A nanobody against a Stentor HMG box protein

The target is an HMG box domain-containing protein from Stentor coeruleus.

Target sequence: MKAPKKPLSAFMIFSIEKRQDVAQEHPEFRANDILKTIALMWKNMSDDEKHVYNQLQKEGRQAYEQEIAVYNQKNMNANIRATNNQRGNDDDSDDYDAC

Starting nanobody, numbered sequentially along the chain: EVQLVESGGGLVQAGDSLRLSCTASGRTSLIKNMAWFRQAPGKEREFVSVINWGGGSTDYADSVRGRFSISADSAKNTVYLQMNSLKPEDTAVYYCAVQWITRPSMSNDPDGYDHWGQGTQVTVSS

In silico complex, binder last:
Amino acid sequence: MKAPKKPLSAFMIFSIEKRQDVAQEHPEFRANDILKTIALMWKNMSDDEKHVYNQLQKEGRQAYEQEIAVYNQKNMNANIRATNNQRGNDDDSDDYDAC
Amino acid sequence: EVQLVESGGGLVQAGDSLRLSCTASGRTSLIKNMAWFRQAPGKEREFVSVINWGGGSTDYADSVRGRFSISADSAKNTVYLQMNSLKPEDTAVYYCAVQWITRPSMSNDPDGYDHWGQGTQVTVSS
């Protein structure tokens, strides 16, 4: 059984949403340039503009807290050794740590 | 916000095939997984199939495994459910559902999904 993915920050959610647009507008940018641009956009955003991302972060954290509690209970009761042996093979395609 | 529009439902006979479509529009860049659920009269909504938007991995309920196939066309923001060898017990309203990237895992529970379409009726007569 795979562990739940850790929650995304509001900035990481924003970055995922904007990455393609920034890349299309600036085809010459390398990945680091794209990230810098997104970070400047975020820094200059108003609290109202950030609110939707803060709400998505909150909902994701709530879901994570529920799922990690269930995951920890099952592993304590059923198979702690399997978790220790399998950790290194997690799929990274869904992990958007943008900062 | 995202809008989901299902289509492809209808009345068919046992043994027939149908293909359902679900097209997402709006805030589609945050979609992690898209799924099909179904609800027969008097029953709770149950999982049918799910596909991971980025990597294409899939899962199926045991009752449909081998008969149903989920696929996606990311360029059209559309997920399909090919339903073969239909049985009367497949009769239900079929719902498309979206799970945001903020969700910590792929789920077969309706409570793990963030947005839902209005559904399309599939009726399989014996």

All structures are computed, and changes in binding reflect how a model rates each predicted interface, not measurements.

The first design combines L30R and P104V, and predicted binding is greatly reduced. In the starting nanobody, Leu30 of CDR1 lies against target Ile13 and Glu17. Pro104 of CDR3 nestles among target Pro4, Ala63, Tyr64 and Glu67, with a backbone hydrogen bond to target Lys5. With both changed, the model finds no reliable binding position.

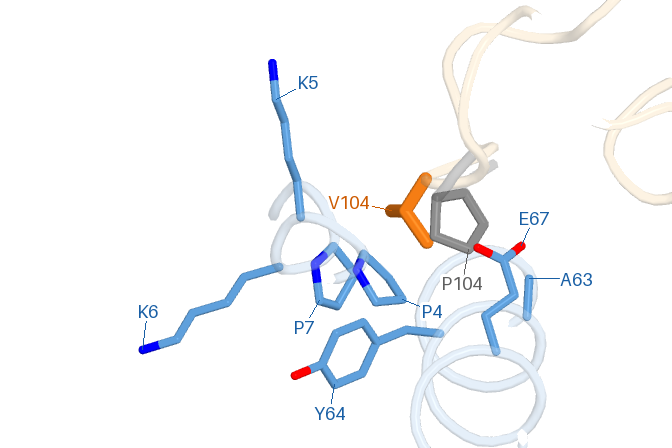
P104V, with the old side chain in gray, the new in orange, and target residues including Pro4, Lys5, Tyr64 and Glu67 in blue. Only one of the repeated predictions is pictured each time, with dashes for its possible hydrogen bonds; some don't hold up in repeat predictions, and the text doesn't count them.

Together, R27Y, S29K and L30F bring a large predicted loss. Binder Arg27 forms a salt bridge with target Glu17 that tyrosine cannot make, and the other edits add bulk beside the same helix. Either could matter, but the variant's placement is too uncertain to tell.

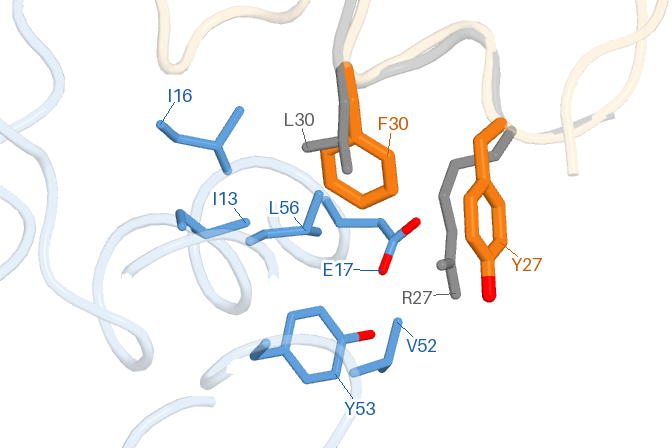
L30F and R27Y, overlaid on the earlier pose, with target Ile13, Ile16, Glu17 and Leu56.

With P104K and S105R, the nanobody is far less likely to bind, by the model. The edits remove the proline ring and the Ser105 hydroxyl that hydrogen-bonds to target Glu67. Although that glutamate might seem to invite positive side chains, no convincing complex emerges.

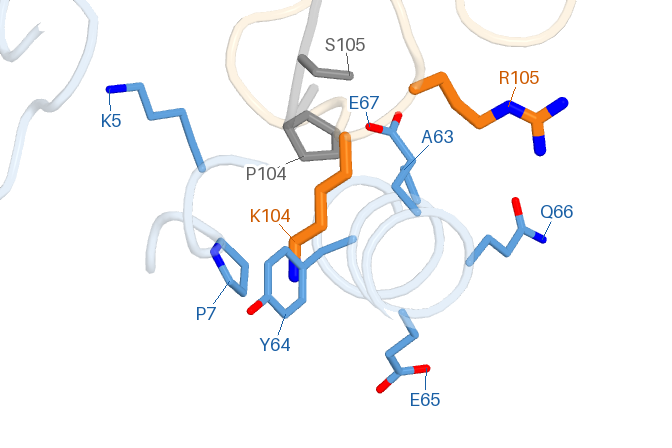
P104K and S105R, overlaid on the earlier pose, with target Lys5, Ala63, Tyr64 and Glu67.

S29A with I101V is expected to enhance affinity. Binder Ser29 only grazes target Ile16 and Glu17, whereas alanine rests against Glu17. Binder Val101 keeps isoleucine's nonpolar contacts with target Leu8 and Ile16 using one carbon fewer. Either edit may give a snugger fit, and both are carried forward.

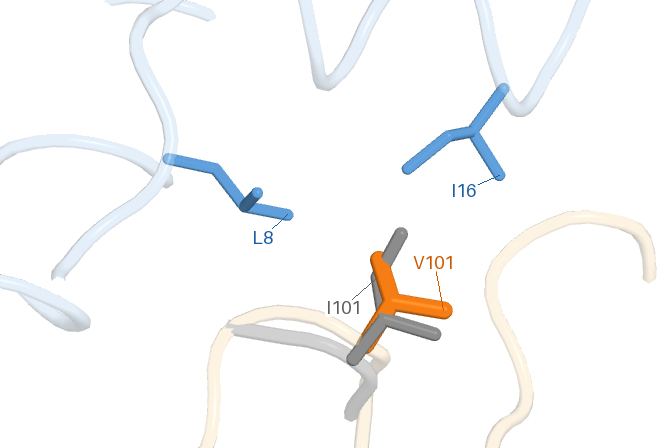
I101V with target Leu8 and Ile16.

L30P and V101A are predicted to impair binding severely. In the best design so far, Leu30 covers target Ile13, Ile16 and Glu17, while Val101 meets target Leu8 and Ile16. The variant cannot be placed reliably; proline may distort CDR1, and alanine may be too short to reach its partners.

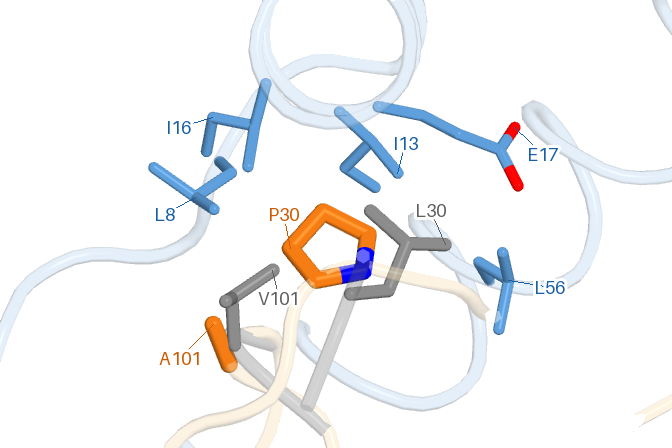
L30P and V101A, overlaid on the earlier pose, with target Leu8, Ile13, Ile16 and Glu17.

For K32L with T102V, predicted binding falls sharply. Binder Lys32 sits near the like charge of target Lys5, and binder Thr102 touches target Ile13 and Leu56. Nonpolar replacements look reasonable at both sites, so the old contacts do not explain the result, and no dependable new ones appear.

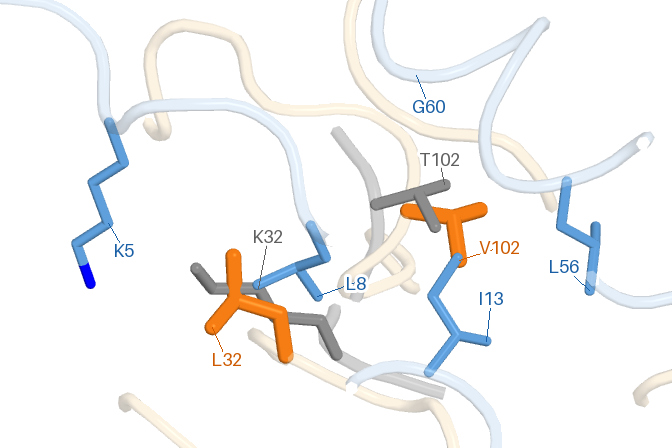
T102V and K32L with target Lys5, Ile13 and Leu56.

The pairing of T102I and D109N gives a predicted gain. Binder Ile102 keeps the contacts with target Ile13 and Leu56 and extends to Glu59 and Gly60. Binder residue 109 has no lasting contact before or after. Fuller nonpolar packing between the target helices is thus the likelier cause, though the edits are not separated. Both are kept.

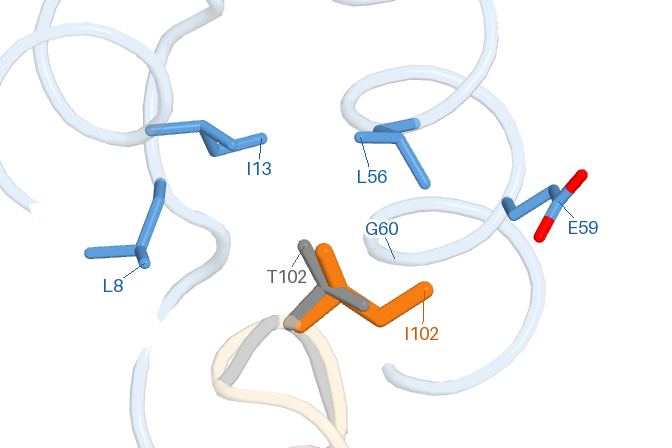
T102I with target Ile13, Leu56, Glu59 and Gly60.

L30I, V101L and S105L are expected to reduce affinity greatly, and no clear binding position remains. The first two preserve nonpolar character but alter branching against the target's Leu8, Ile13 and Ile16 patch. The third removes the hydroxyl bonded to target Glu67. Shape, the lost bond or both may be responsible.

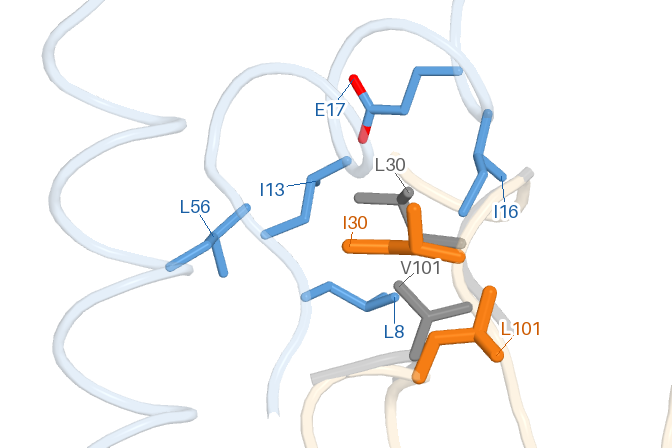
L30I and V101L with target Leu8, Ile13, Ile16 and Glu17.

A design with W100F and P104W is less likely to bind, by the model. Binder Phe100 still meets target Leu56, as tryptophan does. Binder Trp104, however, leaves proline's niche, lying against target Lys5 and making a backbone hydrogen bond to target Glu67. The nanobody shifts, perhaps to accommodate the larger ring. Its Arg103 and Ser105 gain contacts, but its Val101 loses target Ile16.

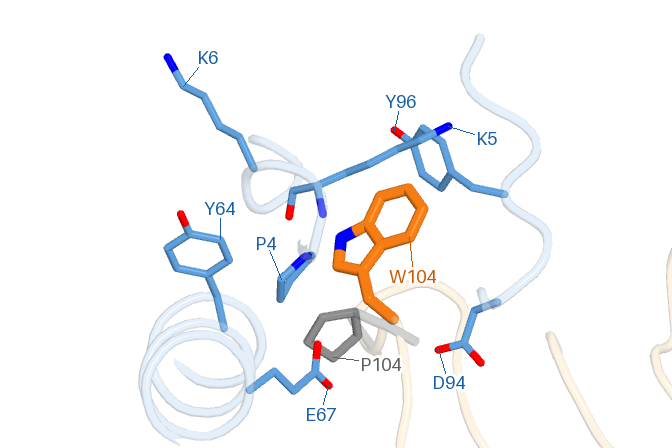
P104W with target Pro4, Lys5, Tyr64 and Glu67.

L30M plus K32P produces a large predicted loss. Methionine replaces the branched leucine on the target's Ile13 helix with a more flexible chain. Proline removes the charge near target Lys5 but constrains the CDR1 backbone. Without a trustworthy complex, both remain possible causes.

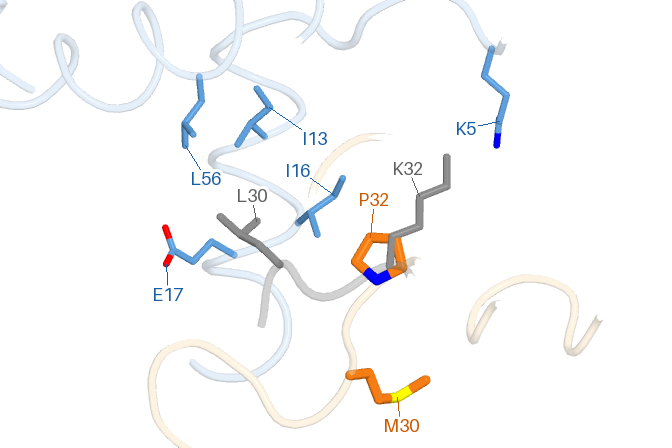
L30M and K32P, overlaid on the earlier pose, with target Lys5, Ile13, Ile16 and Glu17.

With W100R, R103S and G112A, predicted binding is much reduced. Binder Arg100 trades aromatic packing on target Leu56 for a salt bridge to target Glu59. Binder residue 103 loses its faint touch on target Ala63, and 112 still has no steady partner. As the nanobody shifts, its Ile102 loses target Gly60 and its Pro104 loses target Pro4. The new charge pair apparently cannot repay the lost packing.

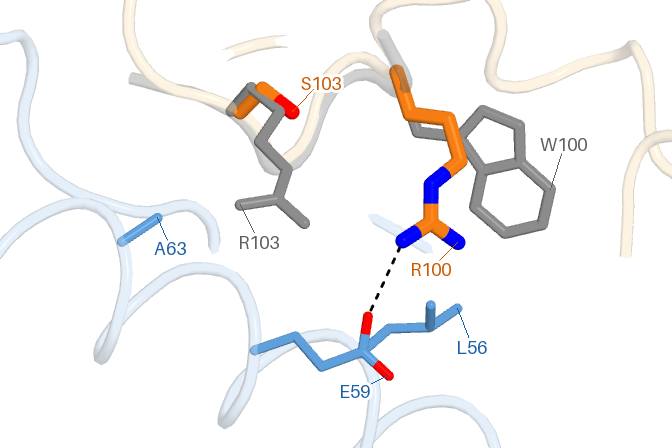
W100R and R103S with target Leu56, Glu59 and Ala63.

R27Y and I102N are predicted to impair binding. Binder Tyr27 still leans on target Glu17, but without the salt bridge. Binder Asn102 gains a hydrogen bond to the backbone of target Leu56 while giving up target Ile13 and Glu59. This suggests that charge at 27, nonpolar bulk at 102, or both outweigh the added bond.

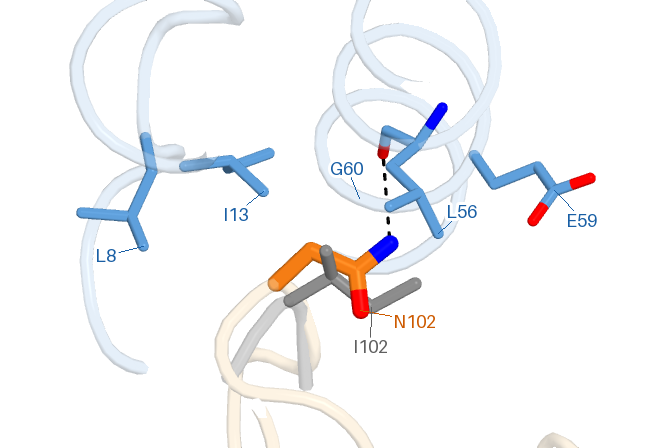
I102N with target Ile13, Leu56, Glu59 and Gly60.

Combining I102V, P104S and S105P is expected to lower affinity sharply. Binder Val102 no longer reaches target Glu59. In a shifted complex, binder Ser104 merely brushes target Lys5, Ala63 and Glu67, and binder Pro105 scarcely meets that glutamate. The loop loses hydrogen bonds along with the original proline's packing, which plausibly accounts for much of the decline.

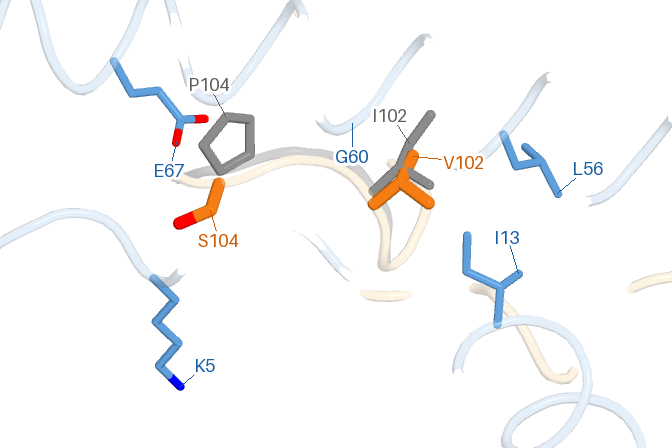
P104S and I102V, with the old binder overlaid on the new pose, beside target Lys5, Ile13, Leu56 and Glu67.

R27G with L30F makes binding far less likely, by the model. Glycine has no side chain to pair with target Glu17, and phenylalanine may crowd the helix face that leucine covers. No reliable structure is available to distinguish these effects.

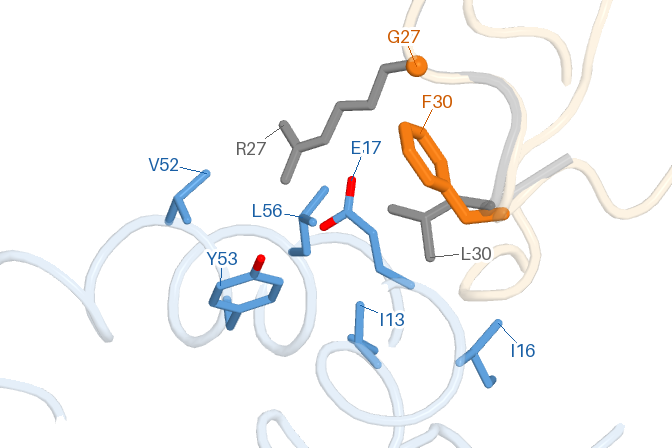
L30F and R27G, overlaid on the earlier pose, with target Ile13, Ile16 and Glu17.

From V101M and P104Y comes a steep predicted loss. Both enlarge a compact side chain, one facing target Leu8 and Ile16, the other target Pro4 and Tyr64. These sites may lack room, although the model cannot settle on a complex.

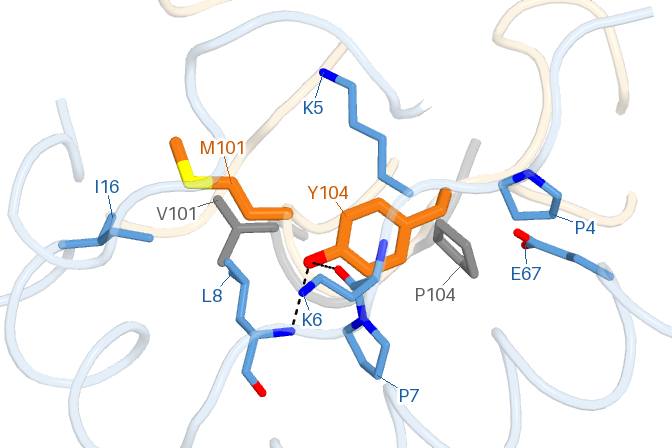
P104Y and V101M with target Pro4, Lys5, Leu8, Ile16 and Glu67.

When L30F accompanies P104S, predicted binding is greatly reduced and the nanobody's position is unresolved. The edits replace the leucine against target Ile13 and the proline against target Tyr64. Both have appeared in earlier losses, but never alone, so their shares are unknown.

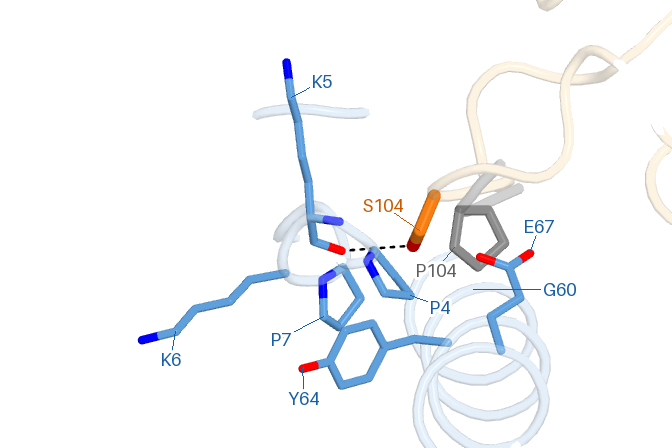
P104S with target Pro4, Lys5, Tyr64 and Glu67.

With K32A, N52S and G112S, predicted binding is improved. None of the new side chains contacts the target steadily. Alanine removes the positive charge near target Lys5, and elsewhere binder Arg103 gains a salt bridge to target Glu59. Eased repulsion or a subtle loop adjustment may contribute, but removing that charge is no guarantee: the leucine and proline designs also lack it. All three edits are carried forward.

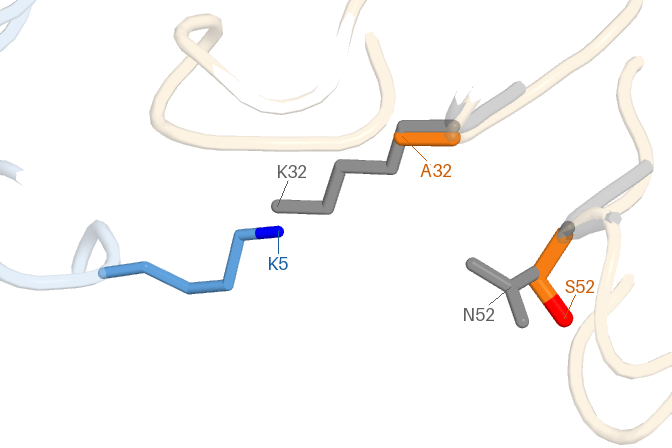
K32A and N52S with target Lys5.

S57T and R103M are predicted to impair binding heavily, leaving no well-defined complex. Binder Ser57, in CDR2, has no steady target contact, whereas methionine at 103 cannot keep the salt bridge to target Glu59. That loss is the more plausible cause, though it is not tested alone.

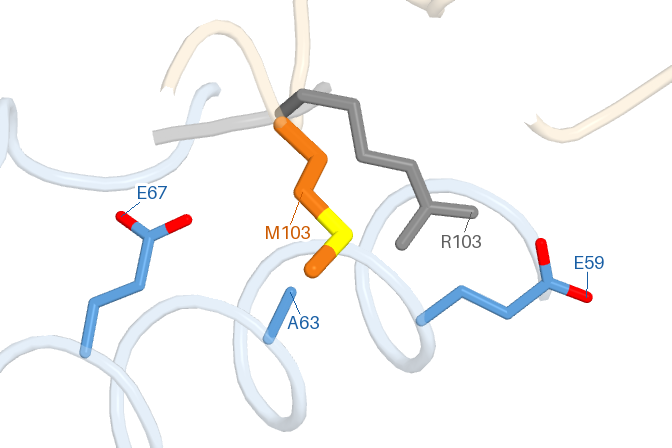
R103M with target Glu59, Ala63 and Glu67.

The best design overall carries S29A, K32A, N52S, I101V, T102I, D109N and G112S, a large predicted gain over the start, with a confidently modelled interface.

Final sequence: EVQLVESGGGLVQAGDSLRLSCTASGRTALIANMAWFRQAPGKEREFVSVISWGGGSTDYADSVRGRFSISADSAKNTVYLQMNSLKPEDTAVYYCAVQWVIRPSMSNNPDSYDHWGQGTQVTVSS

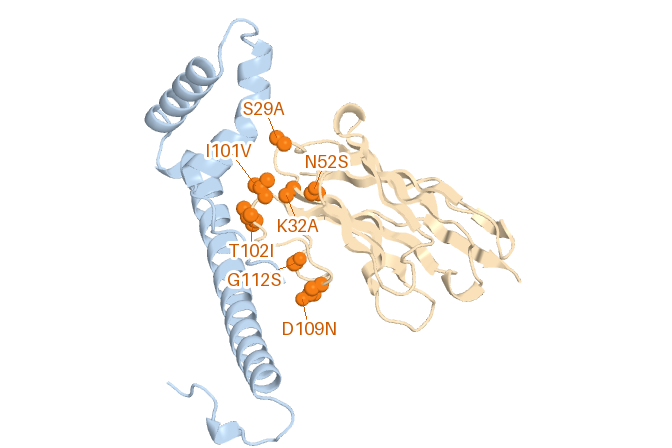
The final complex, with the target in pale blue, the binder in pale orange and side chains that differ from the start as orange spheres.

The predictions favor a binder that covers the target's nonpolar surface with closely fitted side chains: Leu30 on target Ile13 and Ile16, Val101 on target Leu8 and Ile16, Trp100 on target Leu56, and Ile102 spanning target Ile13, Leu56 and Gly60. They favor proline at 104, beside target Pro4 and Tyr64. Around this core, target glutamates find polar partners: Glu17 with binder Arg27, Glu59 with binder Arg103, and Glu67 with binder Ser105. Small, neutral alanine appears to suit binder positions 29 and 32.

Because the edits come in groups, these preferences are inferences. Still, every design that replaces binder Arg27, Leu30, Trp100, Arg103, Pro104 or Ser105 is predicted to bind less well. The predictions also argue against new prolines in the contact loops, extra bulk at 30 or 104, and trading nonpolar packing for an isolated salt bridge or hydrogen bond.